Designing a nanobody against a helical face of a DUF1904 protein

A protein surface that mixes charged and greasy side chains poses a chemical problem: a binder must cover the hydrocarbon without stranding polar groups that lose their water. The target here, a DUF1904 domain-containing protein from Rhodobacterales, presents such a surface, mostly helical, with Glu14 and Glu25 lying among Leu18, Phe22 and Leu79. Every structure and binding outcome below is a computed prediction, with no experiment behind it.

Target sequence: MYGKILNLKFSNMEEAQLAASFFSENIGLKIAEFKIIGFNVFIGQKGDLNVSIKFENVPAIKNFETKYPEIIKGLRKSLVFKETVFLGVCAYTFEKEAAVTEN

Starting nanobody: QVQLQESGGGLVQPGGSLRLSCAASGLISRTNVMSWYRQAPGKERELVATTFYGSSAPQYADSVKGRFTISRDNAKNTVSLQMNSLKPEDTAVYYCNLLMILGGKTYRYWGQGTQVTVSS

The two are predicted to dock like this:
């Protein structure tokens, strides 16, 4: 299991919220396409955003890495931010079973 | 081309409650944030509460945490602000705001404002 973690810094909370909306739309709705097995977006207190993406295997993360540049370029057209990226192997995982979401 | 229509302002006693509503109409991207701002006389406009489509974690100004709740009906593009335990310091014109990304550009829209007055 591989993880990609994005740390993004924006000028204010509203821009961080807008970026969170952007990632929900452009990654969160494509979980099956990207073969993502975990996806979390965390909003920090000072306009920071952490996006945590988990992949089952190397082919899945390699495929995502071919698509990611176009995704992030789309956001950079609209917002100014600093990005740092972490890639790693998941050494330990626990997640409580998610509740069923109703609309 | 986007229009925001606010409602629900008024006069209320300290400790009382009000519910503000804002309906957005026009061409609205799914990548958007809806927020409430307020401006008291002689003060700068300040962010009160903000949330995005599909969010589970709305954000609040420290001065309203635990008293105000922002909620959103995404099917109607409507945002509401439930204001409880109102204080005289909450007296302001409250503005709805939409911030969105459409076609690689950022757009911001404001409502007309609704007056909230908290007075004994």
């Amino acid at each position: 299991m591989y993880g990609k973690i994005l740390n993004l810094k924006f000028s204010n909370m509203e821009e961080a919220q807008l970026a969170a909306s952007f990632f929900s739309e452009n990654i969160g709705l494509k979980i099956a396409e990207f073969k993502i097995i975990g996806f979390n977006v965390f909003i920090g207190q000072k306009g920071d955003l952490n996006v945590s993406i988990k992949f089952e295997n190397v082919p899945a993360i390699k495929n995502f890495e071919t698509k990611y540049p176009e995704i992030i370029k789309g956001l950079r057209k609209s917002l100014v931010f600093k990005e740092t990226v972490f890639l790693g192997v998941c050494a330990y995982t626990f997640e409580k079973e998610a509740a069923v979401t109703e609309n | 081309q986007v229009q925001l229509q606010e409602s629900g302002g008024g006069l209320v006693q300290p400790g009382g409650s009000l519910r503000l509503s804002c309906a957005a109409s026009g061409l609205i991207s799914r990548t958007n944030v809806m927020s409430w701002y307020r401006q008291a006389p002689g003060k700068e406009r300040e962010l009160v509460a903000t949330t995005f489509y599909g969010s589970s974690a709305p954000q609040y100004a420290d001065s309203v945490k635990g008293r105000f709740t922002i909620s959103r009906d995404n099917a109607k593009n409507t945002v509401s602000l439930q204001m409880n335990s109102l204080k005289p310091e909450d007296t302001a014109v409250y503005y709805c705001n939409l911030l969105m990304i459409l076609g690689g550009k950022t757009y911001r829209y404001w409502g007309q404002g609704t007056q909230v007055t908290v007075s004994s």

Residues are numbered sequentially along each chain, not by an antibody scheme. All edits are to the nanobody, and each design is built on and compared with the current lead, initially the starting sequence.

F52L+T106F changes CDR2's Phe52, which rests on target Ala20 and Ser21, and CDR3's Thr106, which hydrogen-bonds to the target's Ser78 backbone. The pair is predicted to impair binding severely. Leu52 shifts to target Gln17 and Ile43, while Phe106 meets Leu18 and Leu79. The new packing apparently cannot repay the lost contacts.

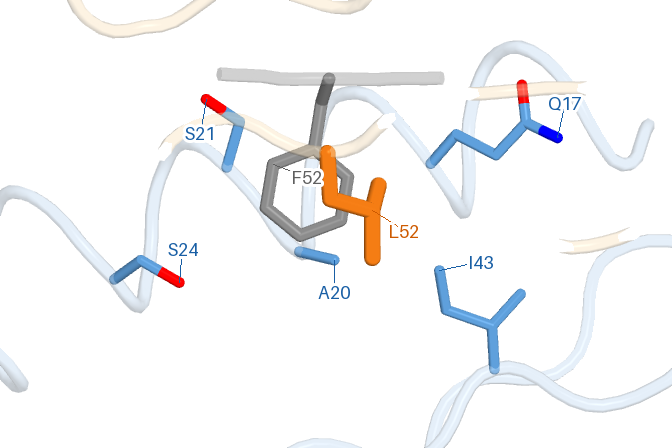
F52L near target Gln17, Ala20, Ser21 and Ile43, with the old side chain gray, the new one orange and target residues blue. These views use one predicted model apiece and draw its polar contacts as dashes; the discussion ignores those that don't recur across predictions.

S35A+G104R alters CDR1's Ser35, hydrogen-bonded to target Glu14, and CDR3's Gly104, whose backbone bonds to target Ser78. A weaker binder is expected. Ala35 has no hydroxyl to offer, and Arg104 sits near target Lys77, where like charges probably repel.

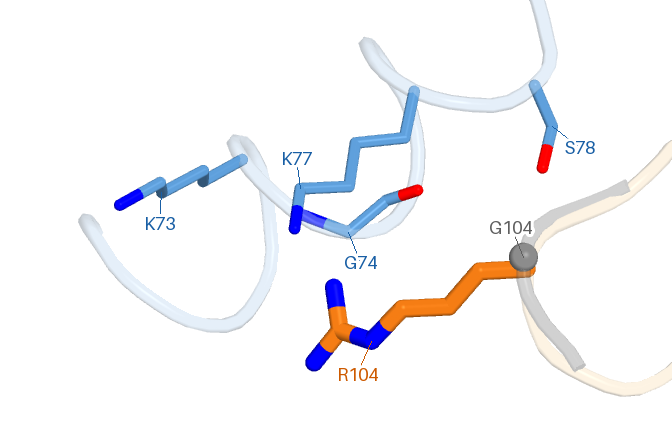
G104R beside target Lys77 and Ser78.

S35D+T50N revisits Ser35, the partner of target Glu14, along with CDR2's Thr50, which touches target Gln17. It is predicted to diminish binding. Asn50 gains a hydrogen bond to Gln17, but Asp35 puts a negative charge beside Glu14, the likelier problem.

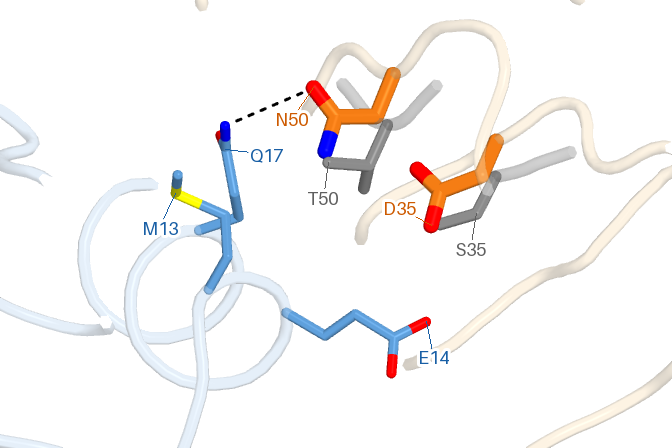
S35D+T50N with target Met13, Glu14 and Gln17.

In V33I+L99N, CDR1's Val33 starts against target Gln17 and Leu18, and CDR3's Leu99 against Glu14 and Leu18. This design is expected to bind more weakly. Asn99 hydrogen-bonds to Glu14, but Ile33 loses Leu18. Thinner hydrophobic cover over that leucine may outweigh the polar gain.

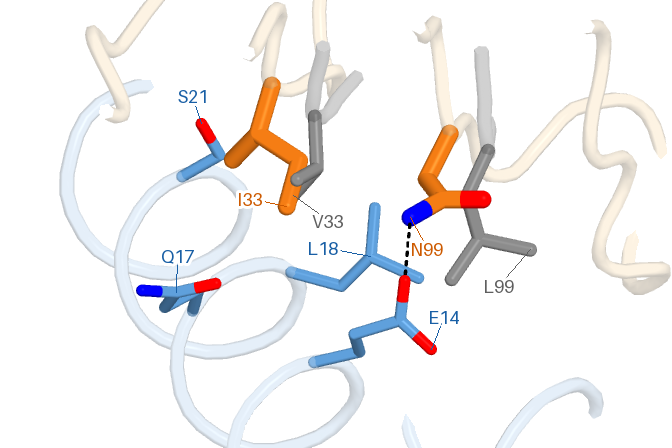
V33I+L99N around target Glu14, Gln17 and Leu18.

S55D+R108Y replaces CDR2's Ser55, which grazes target Gln17, and CDR3's Arg108, salt-bridged to target Glu14. Binding is predicted to be greatly impaired. The complex cannot be placed reliably, so its contacts are unknown, though losing the salt bridge is a plausible cause.

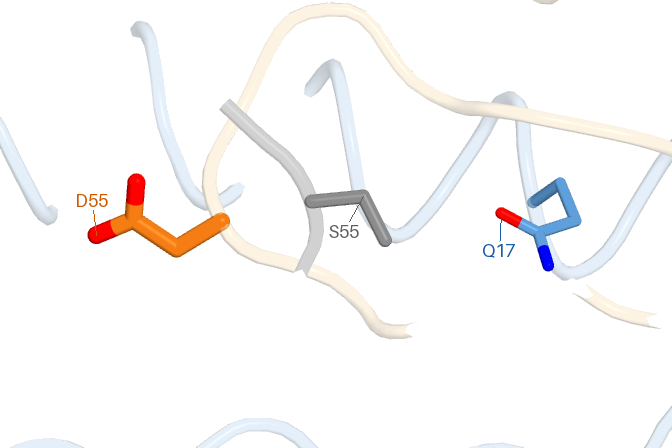
S55D near target Gln17, laid onto the earlier design's pose.

F52Y+A57G edits Phe52, lying on target Ala20 and Ser21, and CDR2's Ala57, which just brushes Gln17. The prediction is a weaker binder. Tyr52 keeps both contacts and adds target Gln17 and Ile43, while Gly57 stays marginal, so the contacts do not explain the decline.

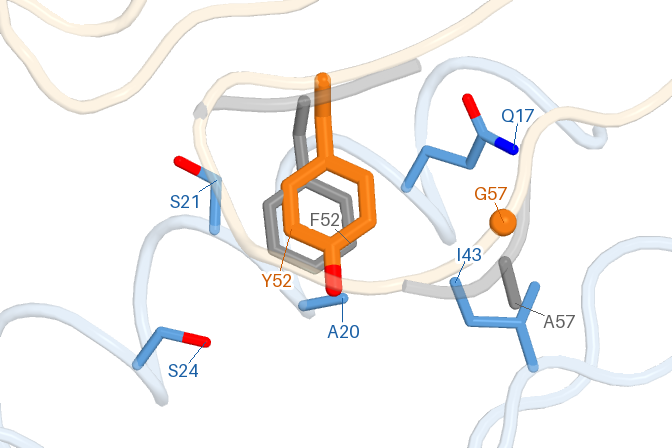
F52Y+A57G with target Gln17, Ala20, Ser21 and Ile43.

F52I+S55I again changes Phe52, on target Ala20 and Ser21, together with Ser55, at the fringe of Gln17. It is predicted to improve binding and becomes the current lead. Ile52 lies against target Gln17 and Ser21, and Ile55 takes over Ala20. The backbones of nanobody Tyr53 and Gly54 now hydrogen-bond to target Ser21 and Ser24, and nanobody Gln59 bonds to Gln17. Together the isoleucines seem to seat CDR2 better along the helix.

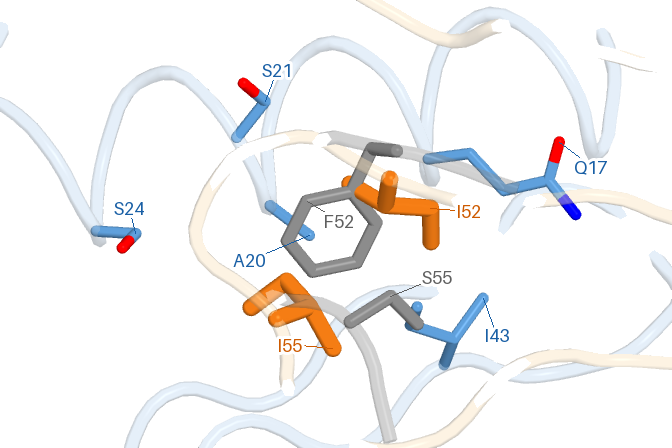
F52I+S55I along target Gln17, Ala20, Ser21 and Ser24.

T31S+I52Y swaps CDR1's Thr31, touching target Leu18, Ser21 and Phe22, and Ile52, on Gln17 and Ser21. A much weaker binder is expected. Ser31 hydrogen-bonds to target Glu25, but nanobody Arg30 loses its salt bridge there. Tyr52 reaches target Ile43 and the new CDR2 backbone bonds disappear, suggesting a displaced loop.

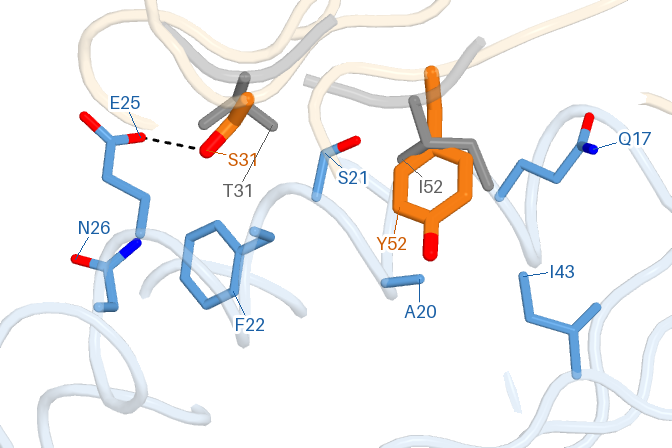
T31S+I52Y with target Ser21, Phe22, Glu25 and Ile43.

I55P+K105M changes Ile55, which covers target Ala20, and CDR3's Lys105, which skims target Ser78. This is predicted to diminish binding sharply. Met105 remains peripheral, while Pro55 leaves Ala20 and the backbone bonds from nanobody residues 53 and 54 vanish. Proline's constrained backbone may not suit this loop.

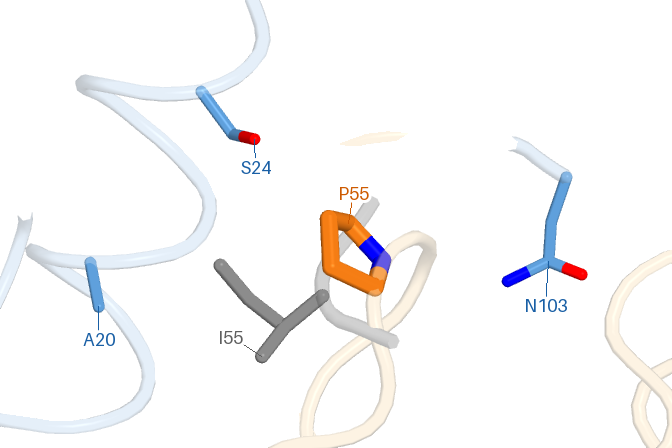
I55P near target Ala20 and Ser24.

L99N+I101V concerns two CDR3 residues, Leu99 on target Glu14 and Leu18, and Ile101 on Leu18, Ser78 and Leu79. The design is expected to be far weaker. Asn99 keeps only Leu18, and the shorter Val101 misses Leu79, probably leaving this greasy patch underfilled.

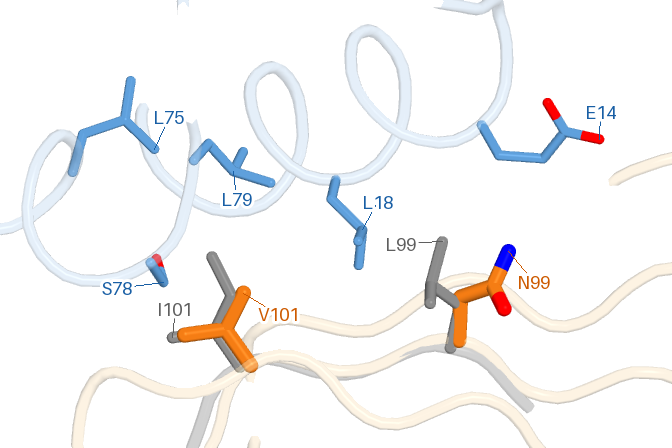
L99N+I101V facing target Glu14, Leu18, Ser78 and Leu79.

T31V+P58T replaces Thr31, against target Leu18, Ser21 and Phe22, and CDR2's Pro58, which has no lasting target contact. The edits are predicted to boost binding, and both pass into the current lead. Val31 touches target Ser21, Phe22 and Glu25, while Thr58 stays clear. Trading a hydroxyl for a methyl plausibly suits Phe22, although an indirect effect of Thr58 cannot be excluded.

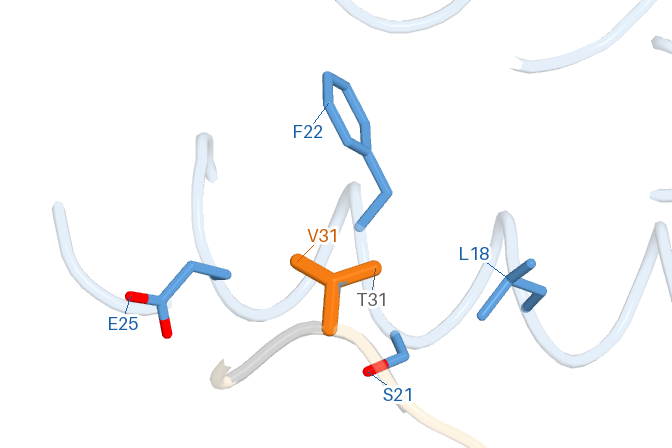
T31V beside target Leu18, Ser21, Phe22 and Glu25.

Y53H+I55Y alters Tyr53, whose backbone bonds to target Ser21, and Ile55, now touching Ala20 and Ser24. It is predicted to impair binding. His53 makes only glancing contact, Tyr55 turns to the target's Thr101, and nanobody Gly54 loses its bond to Ser24. The loop appears to loosen from the helix.

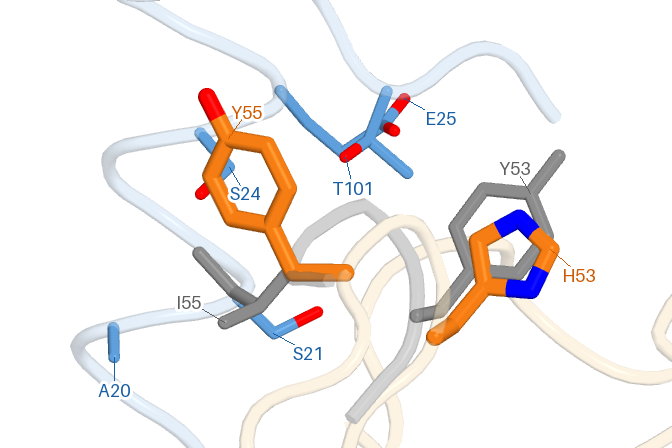
Y53H+I55Y with target Ala20, Ser21, Ser24 and Thr101.

G54T+I101L edits Gly54, backbone-bonded to target Ser24, and Ile101, spanning target Leu18, Ser78 and Leu79. A large drop in binding is predicted. Thr54 loses the hydrogen bond and Leu101 loses Leu79. The turn may need glycine's freedom, and the patch isoleucine's shape, but the two effects cannot be separated.

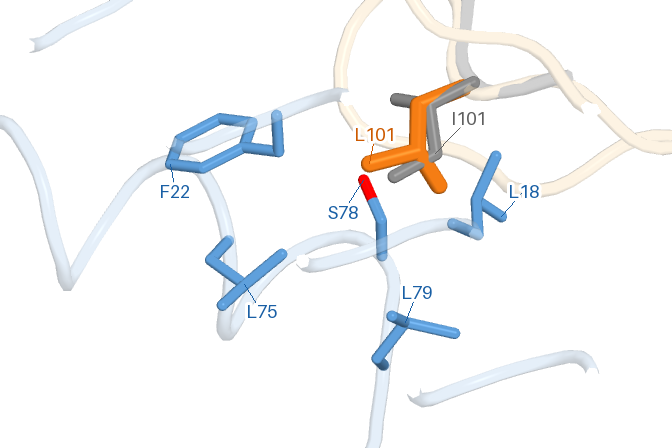
I101L facing target Leu18, Ser78 and Leu79.

Y53G+L99F changes Tyr53, with its backbone bond to target Ser21, and Leu99, on target Glu14 and Leu18. This is expected to be a stronger binder, and it becomes the current lead. Gly53 keeps the bond, which needs no side chain, and Phe99 extends to target Glu15. Broader coverage may compensate for the hydrogen bonds lost from nanobody Tyr37 to Glu14 and Thr106 to Ser78.

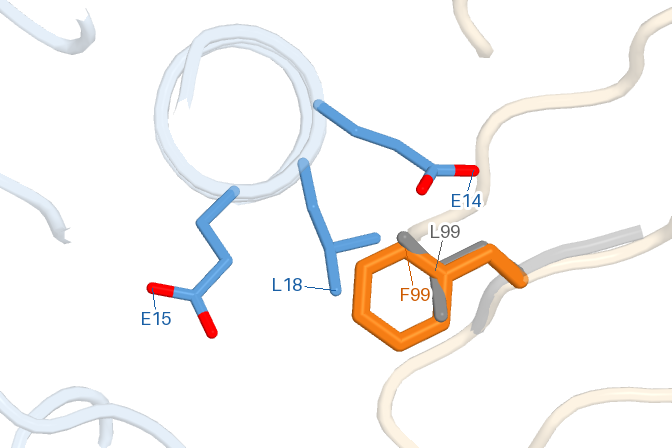
L99F over target Glu14, Glu15 and Leu18.

G53L+I55Q replaces Gly53, bonded to target Ser21, and Ile55, resting on Ala20 and Ser24. Binding is predicted to diminish greatly. Leu53 only grazes Ser21, Gln55 finds no stable partner, and nanobody Gly54 releases Ser24. Losing the hydrophobic anchor at 55 could unseat the turn.

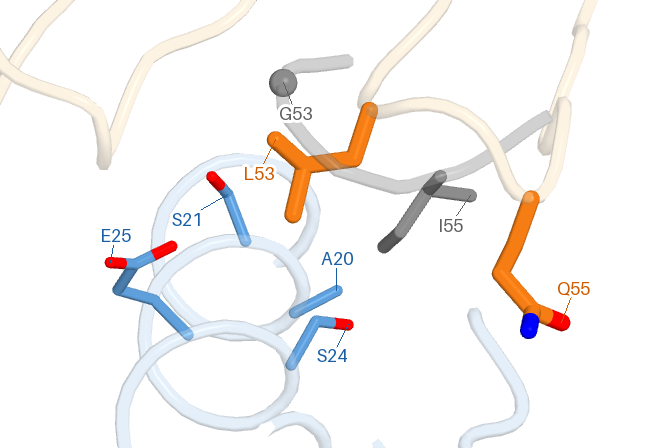
G53L+I55Q near target Ala20, Ser21 and Ser24.

I52Y+F99L takes out Ile52, on target Gln17 and Ser21, and Phe99, across Glu14, Glu15 and Leu18. The expected result is a far weaker binder. Tyr52 hydrogen-bonds to Gln17 but trades Ser21 for target Ile43, and Leu99 gives up Glu15. Nanobody Tyr37 and Thr106 regain their hydrogen bonds, which suggests that fit matters more here than those bonds.

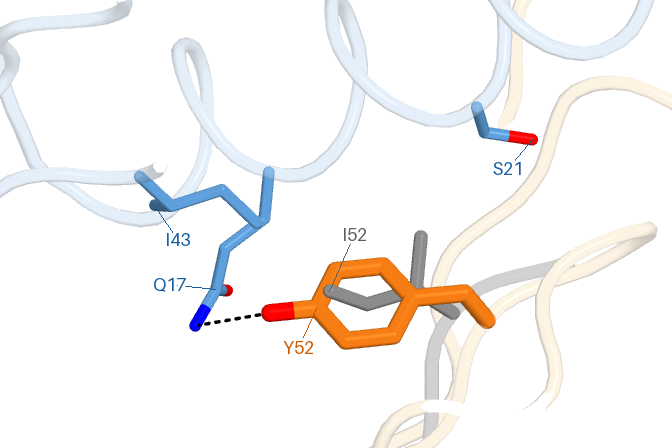
I52Y with target Gln17, Ser21 and Ile43.

G104A+K105G changes Gly104, backbone-bonded to target Ser78, and Lys105, which hardly reaches it. Predicted binding is essentially unchanged, and the current lead stays. Ala104 preserves the bond, nanobody Gly103 adds another, and Gly105 remains marginal. This loop tip seems to work mainly through its backbone.

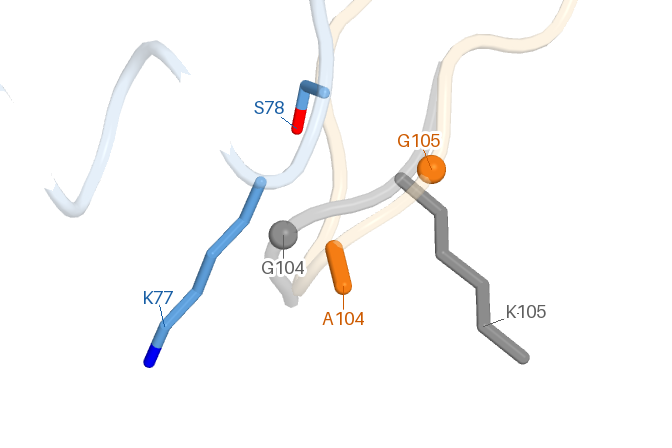
G104A+K105G beside target Lys77 and Ser78.

V31L+F99L swaps Val31, on target Ser21, Phe22 and Glu25, and Phe99, on Glu14, Glu15 and Leu18. The pair is predicted to impair binding markedly. Leu31 loses Ser21, Leu99 loses Glu15, and nanobody Ile101 slips off target Leu79. Both leucines probably fit less well, despite being hydrophobic.

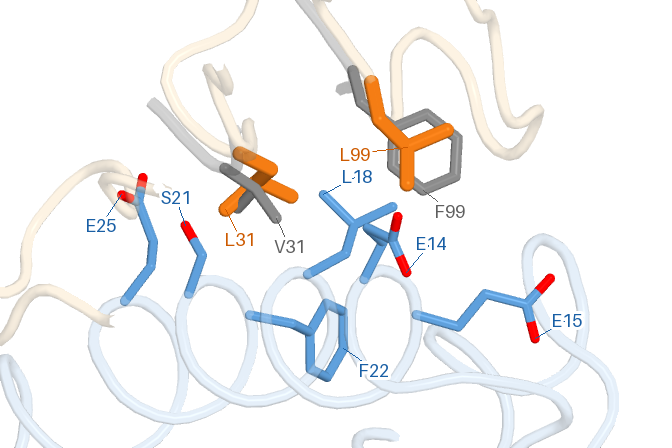
V31L+F99L with target Glu15, Leu18, Ser21 and Phe22.

V31W+I55N edits Val31, against target Ser21, Phe22 and Glu25, and Ile55, against Ala20 and Ser24. It is expected to be a much weaker binder. Trp31 keeps the same neighbors, but Asn55 disengages, and nanobody residues 32, 53 and 54 lose their backbone bonds to the target serines. The bulky ring may wedge the loops away just as their anchor is removed.

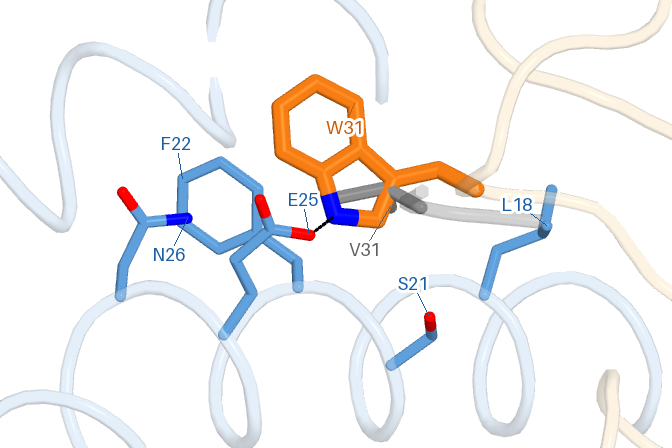
V31W near target Ser21, Phe22 and Glu25.

The best design overall carries T31V+F52I+Y53G+S55I+P58T+L99F. Its modelled interface is confident, and it is predicted to bind far better than the starting nanobody.

Final sequence: QVQLQESGGGLVQPGGSLRLSCAASGLISRVNVMSWYRQAPGKERELVATTIGGISATQYADSVKGRFTISRDNAKNTVSLQMNSLKPEDTAVYYCNLFMILGGKTYRYWGQGTQVTVSS

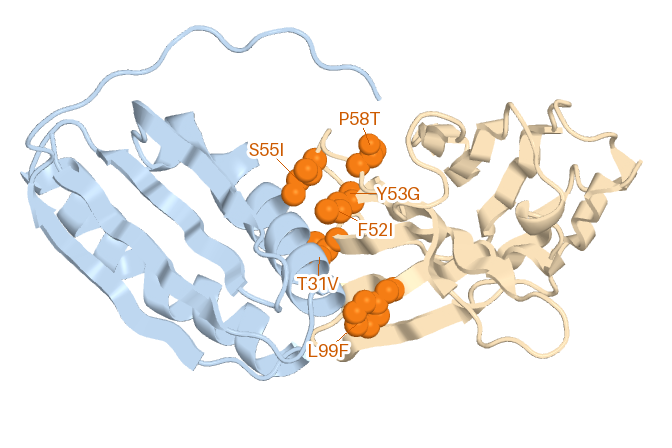
The final complex, with the target pale blue, the nanobody pale orange and side chains that differ from the start as orange spheres.

Because the edits come in pairs, individual preferences remain inferences. The predictions favor compact, beta-branched hydrophobic side chains along the target helix: Val31 at Phe22, Ile52 at Gln17 and Ser21, and Ile55 at Ala20 and Ser24. Glycines at nanobody positions 53 and 54 suit a turn whose backbone bonds to those serines. Nanobody Val33, Phe99 and Ile101 cover target Leu18, with Ile101 reaching Leu79, and a small residue at 104 keeps the backbone bond to target Ser78. Nanobody Arg30 and Arg108 supply positive partners for target Glu25 and Glu14.

The predictions disfavor negative charge beside target Glu14 and positive charge beside Lys77. On the nanobody, they argue against tyrosine at 52, bulk at 31, asparagine at 99, and polar residues or proline at 55. An added side-chain hydrogen bond is a poor trade when it costs hydrophobic fit or the backbone bonds along the helix.